# Changing a nanobody against beta-soluble NSF attachment protein

The target, beta-soluble NSF attachment protein: MDNSGKEKEAIQLMADADKKVKTSGSFLGGMFGGPHKVEEACEMYCRAANMFKMAKNWNAAGNAFCQAARIHMQLQNKHDSATSFIDAGNAFKKADPSEAIKCLNAAVDIYTDMVRQTCVCVSTRHACGCTCV

The starting nanobody binder, numbered sequentially along its chain: QVQLQESGGGLEQPGGSLRLSCATSGVNFIIYFKGWYRQAPGKQRELVATFIEDEIIIYADFVEGRFTISRDNAKNTVYLQMNGLRPEDTAVYYCHAVLRHLSSYRSREYWGQGTQVTVSS

In silico complex, binder last:
Amino acid sequence: MDNSGKEKEAIQLMADADKKVKTSGSFLGGMFGGPHKVEEACEMYCRAANMFKMAKNWNAAGNAFCQAARIHMQLQNKHDSATSFIDAGNAFKKADPSEAIKCLNAAVDIYTDMVRQTCVCVSTRHACGCTCV
Amino acid sequence: QVQLQESGGGLEQPGGSLRLSCATSGVNFIIYFKGWYRQAPGKQRELVATFIEDEIIIYADFVEGRFTISRDNAKNTVYLQMNGLRPEDTAVYYCHAVLRHLSSYRSREYWGQGTQVTVSS
Repeated sequence: MDNSGKEKEAIQLMADADKKVKTSGSFLGGMFGGPHKVEEACEMYCRAANMFKMAKNWNAAGNAFCQAARIHMQLQNKHDSATSFIDAGNAFKKADPSEAIKCLNAAVDIYTDMVRQTCVCVSTRHACGCTCV
Repeated sequence: QVQLQESGGGLEQPGGSLRLSCATSGVNFIIYFKGWYRQAPGKQRELVATFIEDEIIIYADFVEGRFTISRDNAKNTVYLQMNGLRPEDTAVYYCHAVLRHLSSYRSREYWGQGTQVTVSS
């Protein structure tokens, strides 16, 4: 499969998204339409991530989803941040399982904070345990 | 269009059991969270149990091993088996899902209509 064109397009899209975030000035409502541009940047990161997935560059896809997740967190969009970290983890599973675990743990942490739980029991295919904060 | 359909609520005695079901209708979506919340009169809605995707289950601490969440992915259905019911479990139980349609880059939150669970001594 020839995916080099999609990978190059995804790299350019990442660069364009980074530029939009930088030129917004501030996440608190920058002078150049800040929140709108940052939300557009998140969409661009997600599109880039999907293009990296089509090119089977799993690490780049995971990194792109992580960028979207961090921006969503800065915008206080916790649901979107958690789901973006899940997408990142699923991409990393194919290339870097330790990074996948970090991303999934980040999603769990965001979710438990949203529901204001101090103790949760987590059950996975390989492990079962409860943690308290 | 995504819809959540709940069933299985009712009246029970303390120590009794109930099994709740929630089917998700629709196609072409990724499910991130799917589970159960409850709301007792005069209280805020609180998590009971949820799946994060297919592999991770979170239970609230008050569950204390009495409830078990399970799923049938072929039917897009989650179940809550509630054993050892107590009067304080009396609440409206809501199915909850966060999912994304494959054509969208953003997820959305969905709630069922709620099913009443009453535990009376």

All structures and outcomes here are computed predictions, and experiments might show different effects on binding.

## Step 1. Tyr32 and Tyr59

The binder takes isoleucine in place of Tyr32 and arginine in place of Tyr59. Tyr32, in CDR1, lies against target Thr83, Ile86 and Asp87, hydrogen-bonding to the last. Tyr59, in CDR2, pairs backbone to backbone with target Cys121.

Compared with the starting design, the first incumbent, this is predicted to be strongly deleterious. No reliable binding arrangement emerges, and either lost ring could be responsible.

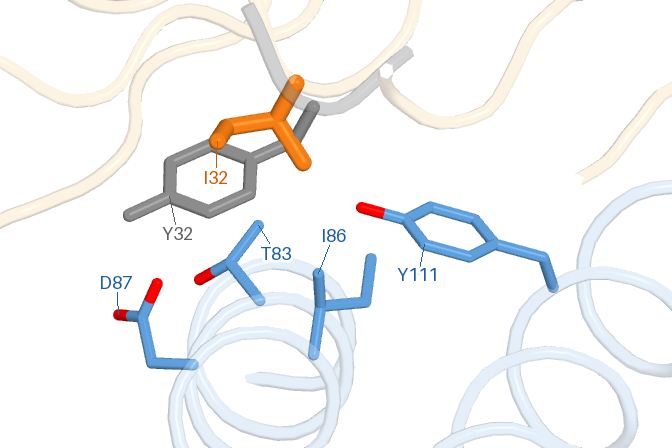
Isoleucine (orange) in place of binder Tyr32 (gray), with target Thr83, Ile86, Asp87 and Tyr111 in blue. These views use one predicted model apiece and draw its polar contacts as dashes; the description keeps to bonds found in a majority of the models.

## Step 2. Tyr32 and Ile52

Serine goes in place of both binder Tyr32 and Ile52, a CDR2 residue touching target Ile86 and Val108.

The pair is expected to hurt badly, and the incumbent stays. The binder cannot be placed with confidence, plausibly because two small polar side chains leave target Ile86 poorly covered.

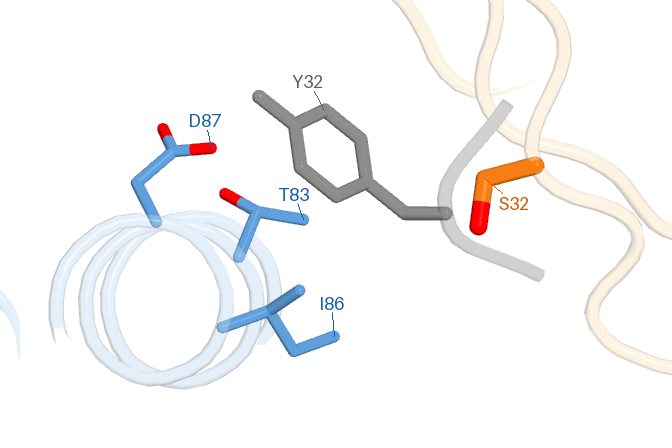
Serine in place of Tyr32, overlaid on the incumbent's pose beside target Thr83, Ile86 and Asp87.

## Step 3. Tyr32 and Ile57

This step puts tryptophan in place of binder Tyr32, the partner of target Asp87, and serine in place of CDR2's Ile57, whose backbone bonds to that of target Ser123.

These changes are predicted to be highly deleterious and are dropped. The pose is uncertain. Tryptophan may be too bulky, or serine may favor the extended backbone less than isoleucine does.

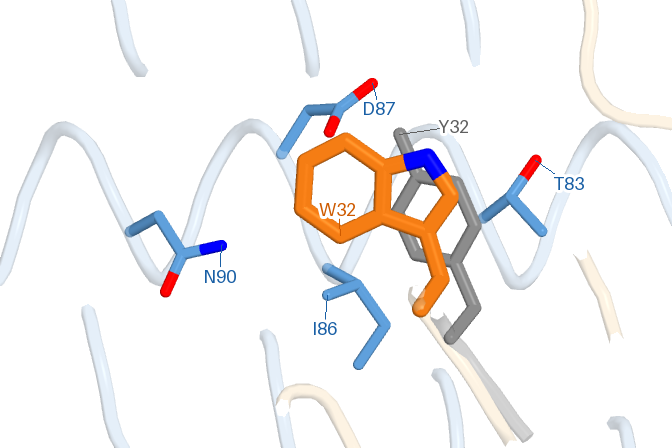
Tryptophan in place of Tyr32, near target Thr83, Ile86, Asp87 and Asn90.

## Step 4. Glu53 and Tyr59

CDR2 receives glutamine in place of Glu53 and phenylalanine in place of Tyr59. Glu53 touches target Ile86 and hydrogen-bonds to target Asn90, while Tyr59 makes the backbone bond to target Cys121.

Together they are expected to help, and this design becomes the incumbent. Gln53 still touches Ile86, though without the Asn90 bond in this model. Phe59 keeps the backbone pairing, and binder Ile56 now reaches target Thr124. Removing a charge beside nonpolar Ile86 may be useful, but neither change is tested alone.

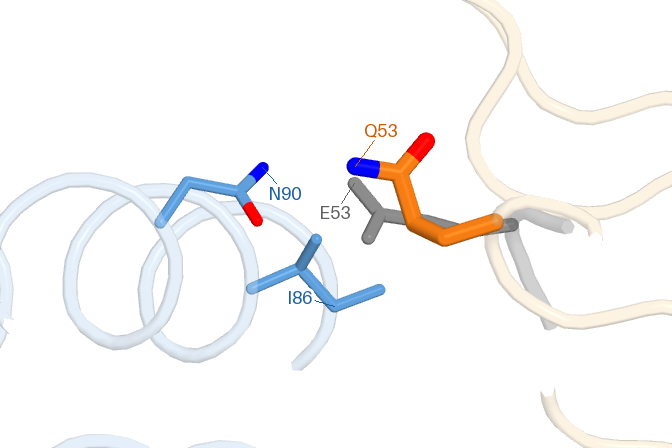
Glutamine in place of Glu53, with target Ile86 and Asn90.

## Step 5. Ile57 and Ser107

Valine goes in place of binder Ile57, the backbone partner of target Ser123, and glycine in place of Ser107. This CDR3 serine rests on target Thr83 and hydrogen-bonds to target Asp80 through both backbone and side chain.

The combination is expected to hurt severely and is discarded. Val57 preserves the pairing, but Gly107 only grazes Asp80, and binder Ile58 loses target Tyr111. Glycine probably leaves a gap and loosens the loop.

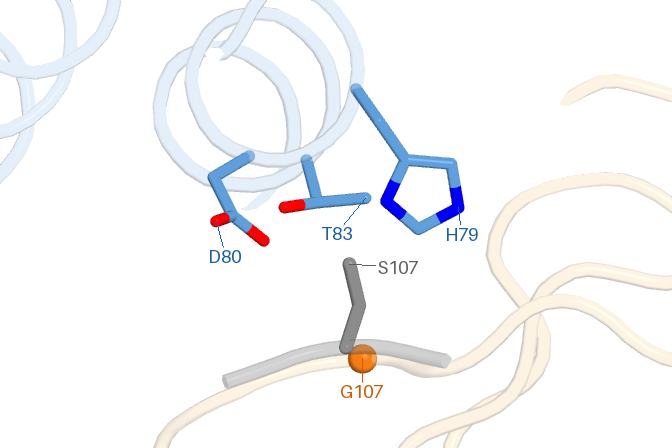
Glycine in place of Ser107, with target His79, Asp80 and Thr83.

## Step 6. Val98

The only change is isoleucine in place of Val98, a CDR3 residue that sits against target His79.

It is predicted to be beneficial and joins the incumbent. Ile98 still meets His79, and its extra carbon may fill the space better. Elsewhere, binder Tyr105 gains target His72, while binder Ile56 loses target Thr124 and binder Glu109 loses its hydrogen bond to His79.

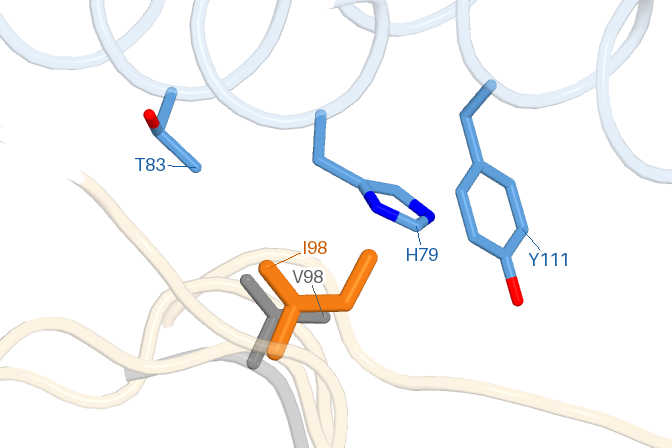
Isoleucine in place of Val98, with target His79, Thr83 and Tyr111.

## Step 7. Tyr105 and Ser107

CDR3 takes phenylalanine in place of Tyr105, which touches target Glu43 and His72, and glycine in place of Ser107, which engages target Asp80 and Thr83.

The incumbent stands, as this pair is expected to hurt. Phe105 lies against target Glu43, Cys46 and Arg47, and binder Arg106 gains a salt bridge to target Glu39, but Gly107 again hardly reaches Asp80. The glycine, shared with step 5, is the likelier cause.

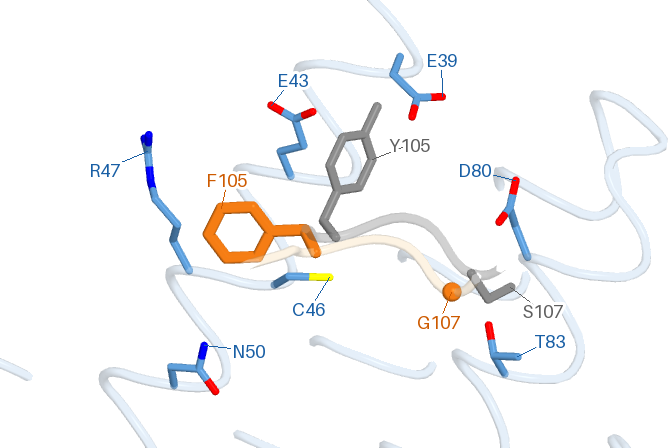
Phenylalanine in place of Tyr105 and glycine in place of Ser107, with target residues including Glu43, Arg47 and Asp80.

## Step 8. Tyr32 and Phe33

In CDR1, phenylalanine goes in place of Tyr32, which bonds to target Asp87, and leucine in place of Phe33, which contacts target Ala82, Ile86 and Tyr111.

The result is predicted to be strongly deleterious and is set aside. Phe32 retains Thr83 and Ile86 on the target but has no hydroxyl for Asp87. Leu33 keeps only Tyr111, which loses its contacts with binder Tyr37 and Thr50. Both the missing bond and the disturbed packing could contribute.

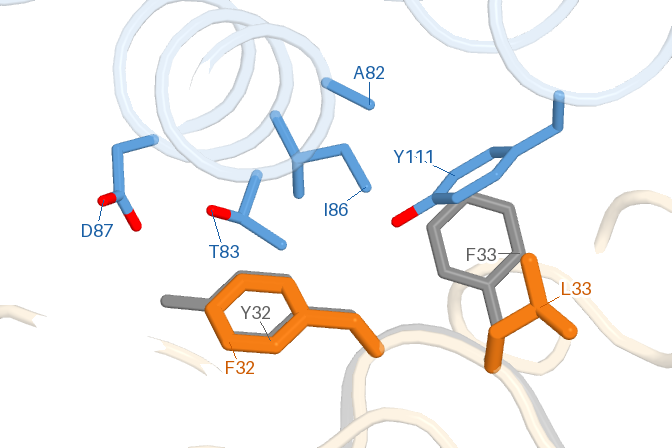
Phenylalanine in place of Tyr32 and leucine in place of Phe33, with target Ala82, Thr83, Ile86, Asp87 and Tyr111.

## Step 9. Ile56

Next comes leucine in place of Ile56, a CDR2 residue touching target Val108.

This is predicted to be neutral, so the incumbent keeps isoleucine. Leu56 meets target Val122 and Thr124 instead, and binder Ile98 gains target Tyr111. One set of contacts seems to substitute for another.

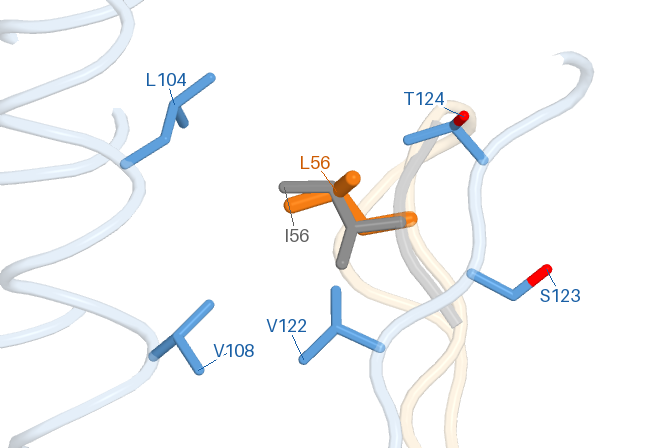
Leucine in place of Ile56, with target residues including Val108, Val122 and Thr124.

## Step 10. Ile58 and Ser107

The binder receives alanine in place of CDR2's Ile58, which rests against target Tyr111 and Val120, and isoleucine in place of Ser107, which contacts target Asp80 and Thr83.

These are expected to hurt greatly, and neither is kept. There is no dependable pose to inspect. Alanine could leave a hydrophobic cavity, or isoleucine could crowd the target helix.

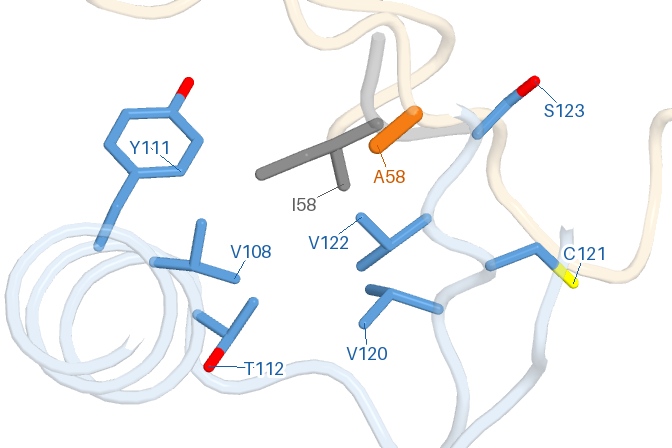
Alanine in place of Ile58, overlaid on the incumbent's pose near target Val108, Tyr111 and Val120.

## Step 11. Ile52 and Ser107

Leucine goes in place of binder Ile52, which touches target Ile86 and Val108, and valine in place of binder Ser107, the hydrogen-bond partner of target Asp80.

The pair is predicted to be beneficial, giving a new incumbent. Leu52 keeps only Ile86. Val107 retains the backbone bond and nestles against target His79, Asp80 and Thr83, suggesting that packing can replace serine's hydroxyl. Binder Phe59 gains packing with target Cys121 and Cys128, and binder Glu55 switches its salt bridge from target Lys93 to Arg125, though contacts with target Ala82 and Val120 are lost. Neither change can be credited alone.

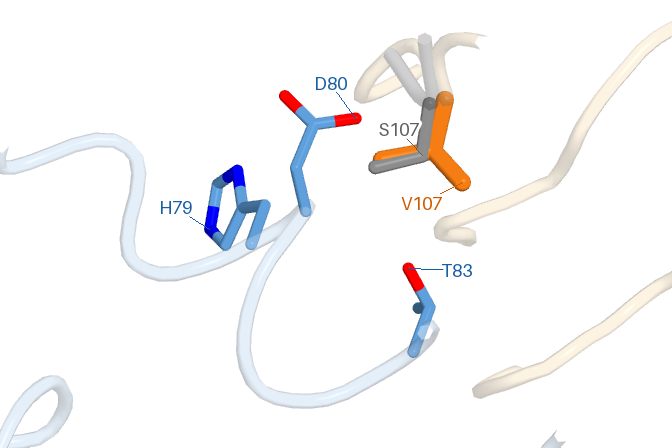
Valine in place of Ser107, with target His79, Asp80 and Thr83.

## Step 12. Ile57 and Ile58

CDR2 takes leucine in place of Ile57, paired with target Ser123, and methionine in place of Ile58, now against target Val108 and Tyr111.

This step is expected to hurt and is not adopted. Leu57 keeps the backbone bond and Met58 adds target Thr112 and Val120, while binder Phe59 loses target Cys128. The contacts do not clearly explain the result.

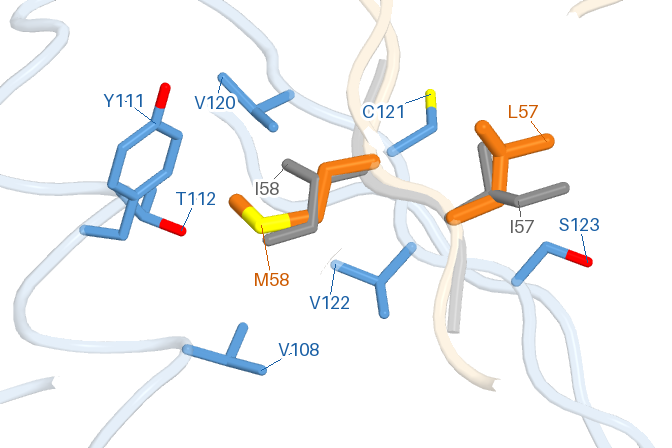
Methionine in place of Ile58 and leucine in place of Ile57, with target residues including Tyr111, Val120 and Ser123.

## Step 13. Ile58

Arginine goes in place of binder Ile58, beside target Val108 and Tyr111.

On its own, this is predicted to be severely deleterious, leaving the incumbent unchanged. No convincing complex forms in the model, probably because a long, charged side chain suits this hydrophobic patch poorly.

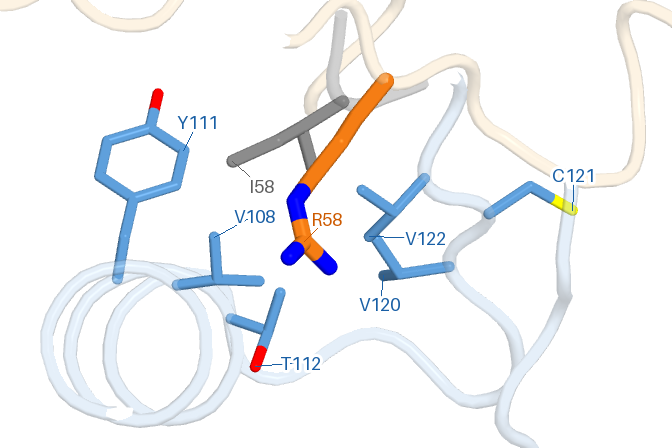
Arginine in place of Ile58, overlaid on the incumbent's pose near target Val108, Tyr111 and Val120.

## Step 14. Ile98 and Tyr105

CDR3 receives threonine in place of Ile98, which contacts target His79 and Tyr111, and leucine in place of Tyr105, now against target Arg47.

The changes are expected to hurt substantially and are dropped. The binder's placement is unresolved. Added polarity at position 98 or loss of the ring at 105 could be the cause.

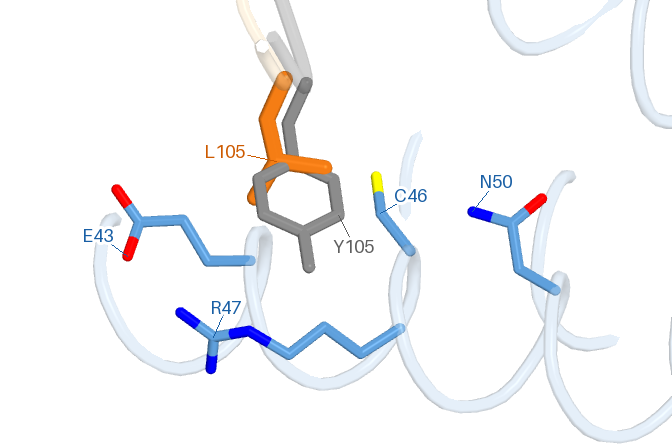
Leucine in place of Tyr105, with target Glu43, Cys46, Arg47 and Asn50.

## Step 15. Leu52 and Ile57

The binder takes arginine in place of Leu52, which touches target Ile86, and valine in place of Ile57, paired with target Ser123.

This variant is predicted to be highly deleterious, and the incumbent remains. No trustworthy pose results. Burying a charge near Ile86 is a plausible cause, although Val57 also appears in step 5 and may contribute.

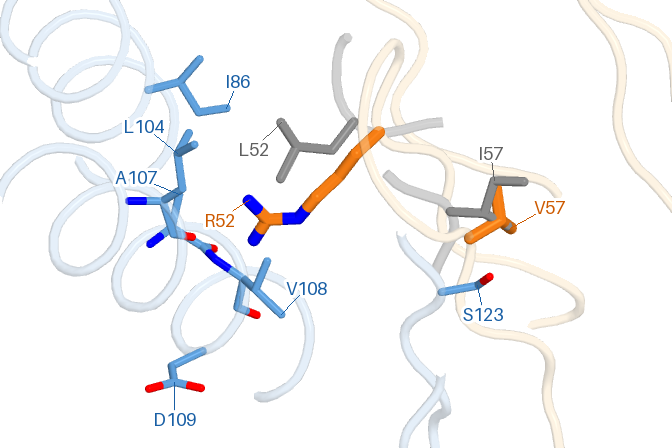
Arginine in place of Leu52 and valine in place of Ile57, overlaid on the incumbent's pose near target Ile86, Val108 and Ser123.

## The best design and what the target wants

The best design is the one from step 11: QVQLQESGGGLEQPGGSLRLSCATSGVNFIIYFKGWYRQAPGKQRELVATFLQDEIIIFADFVEGRFTISRDNAKNTVYLQMNGLRPEDTAVYYCHAILRHLSSYRVREYWGQGTQVTVSS

It carries Leu52, Gln53, Phe59, Ile98 and Val107, which together are expected to help greatly relative to the start. Its interface is modelled with confidence.

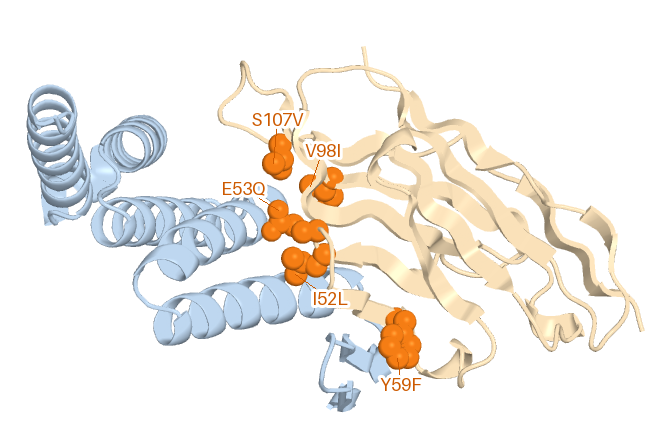
The final complex, with the target pale blue, the binder pale orange and the changed side chains as orange spheres.

The predictions favor a hydrophobic core over target Ile86, Val108 and Tyr111. The binder supplies it with aromatic Tyr32 and Phe33 and aliphatic Leu52, Ile58 and Ile98. A compact valine at binder position 107 suits the target helix around Asp80.

Polar contacts surround this core in the final model. Binder Tyr32, Tyr37 and Gln53 hydrogen-bond to target Asp87, Tyr111 and Asn90, respectively, while binder Glu55 and Arg106 form salt bridges with target Arg125 and Asp80. Binder Ile57, Phe59 and Asp61 pair through their backbones with the target strand at Ser123, Cys121 and Cys119, and neighboring binder position 56 tolerates either isoleucine or leucine.

The predictions most clearly disfavor arginine at binder position 58. With less certainty, since the changes come in pairs, they also argue against replacing Tyr32 or Ile57, shrinking the core side chains or making them polar, and putting glycine at 107.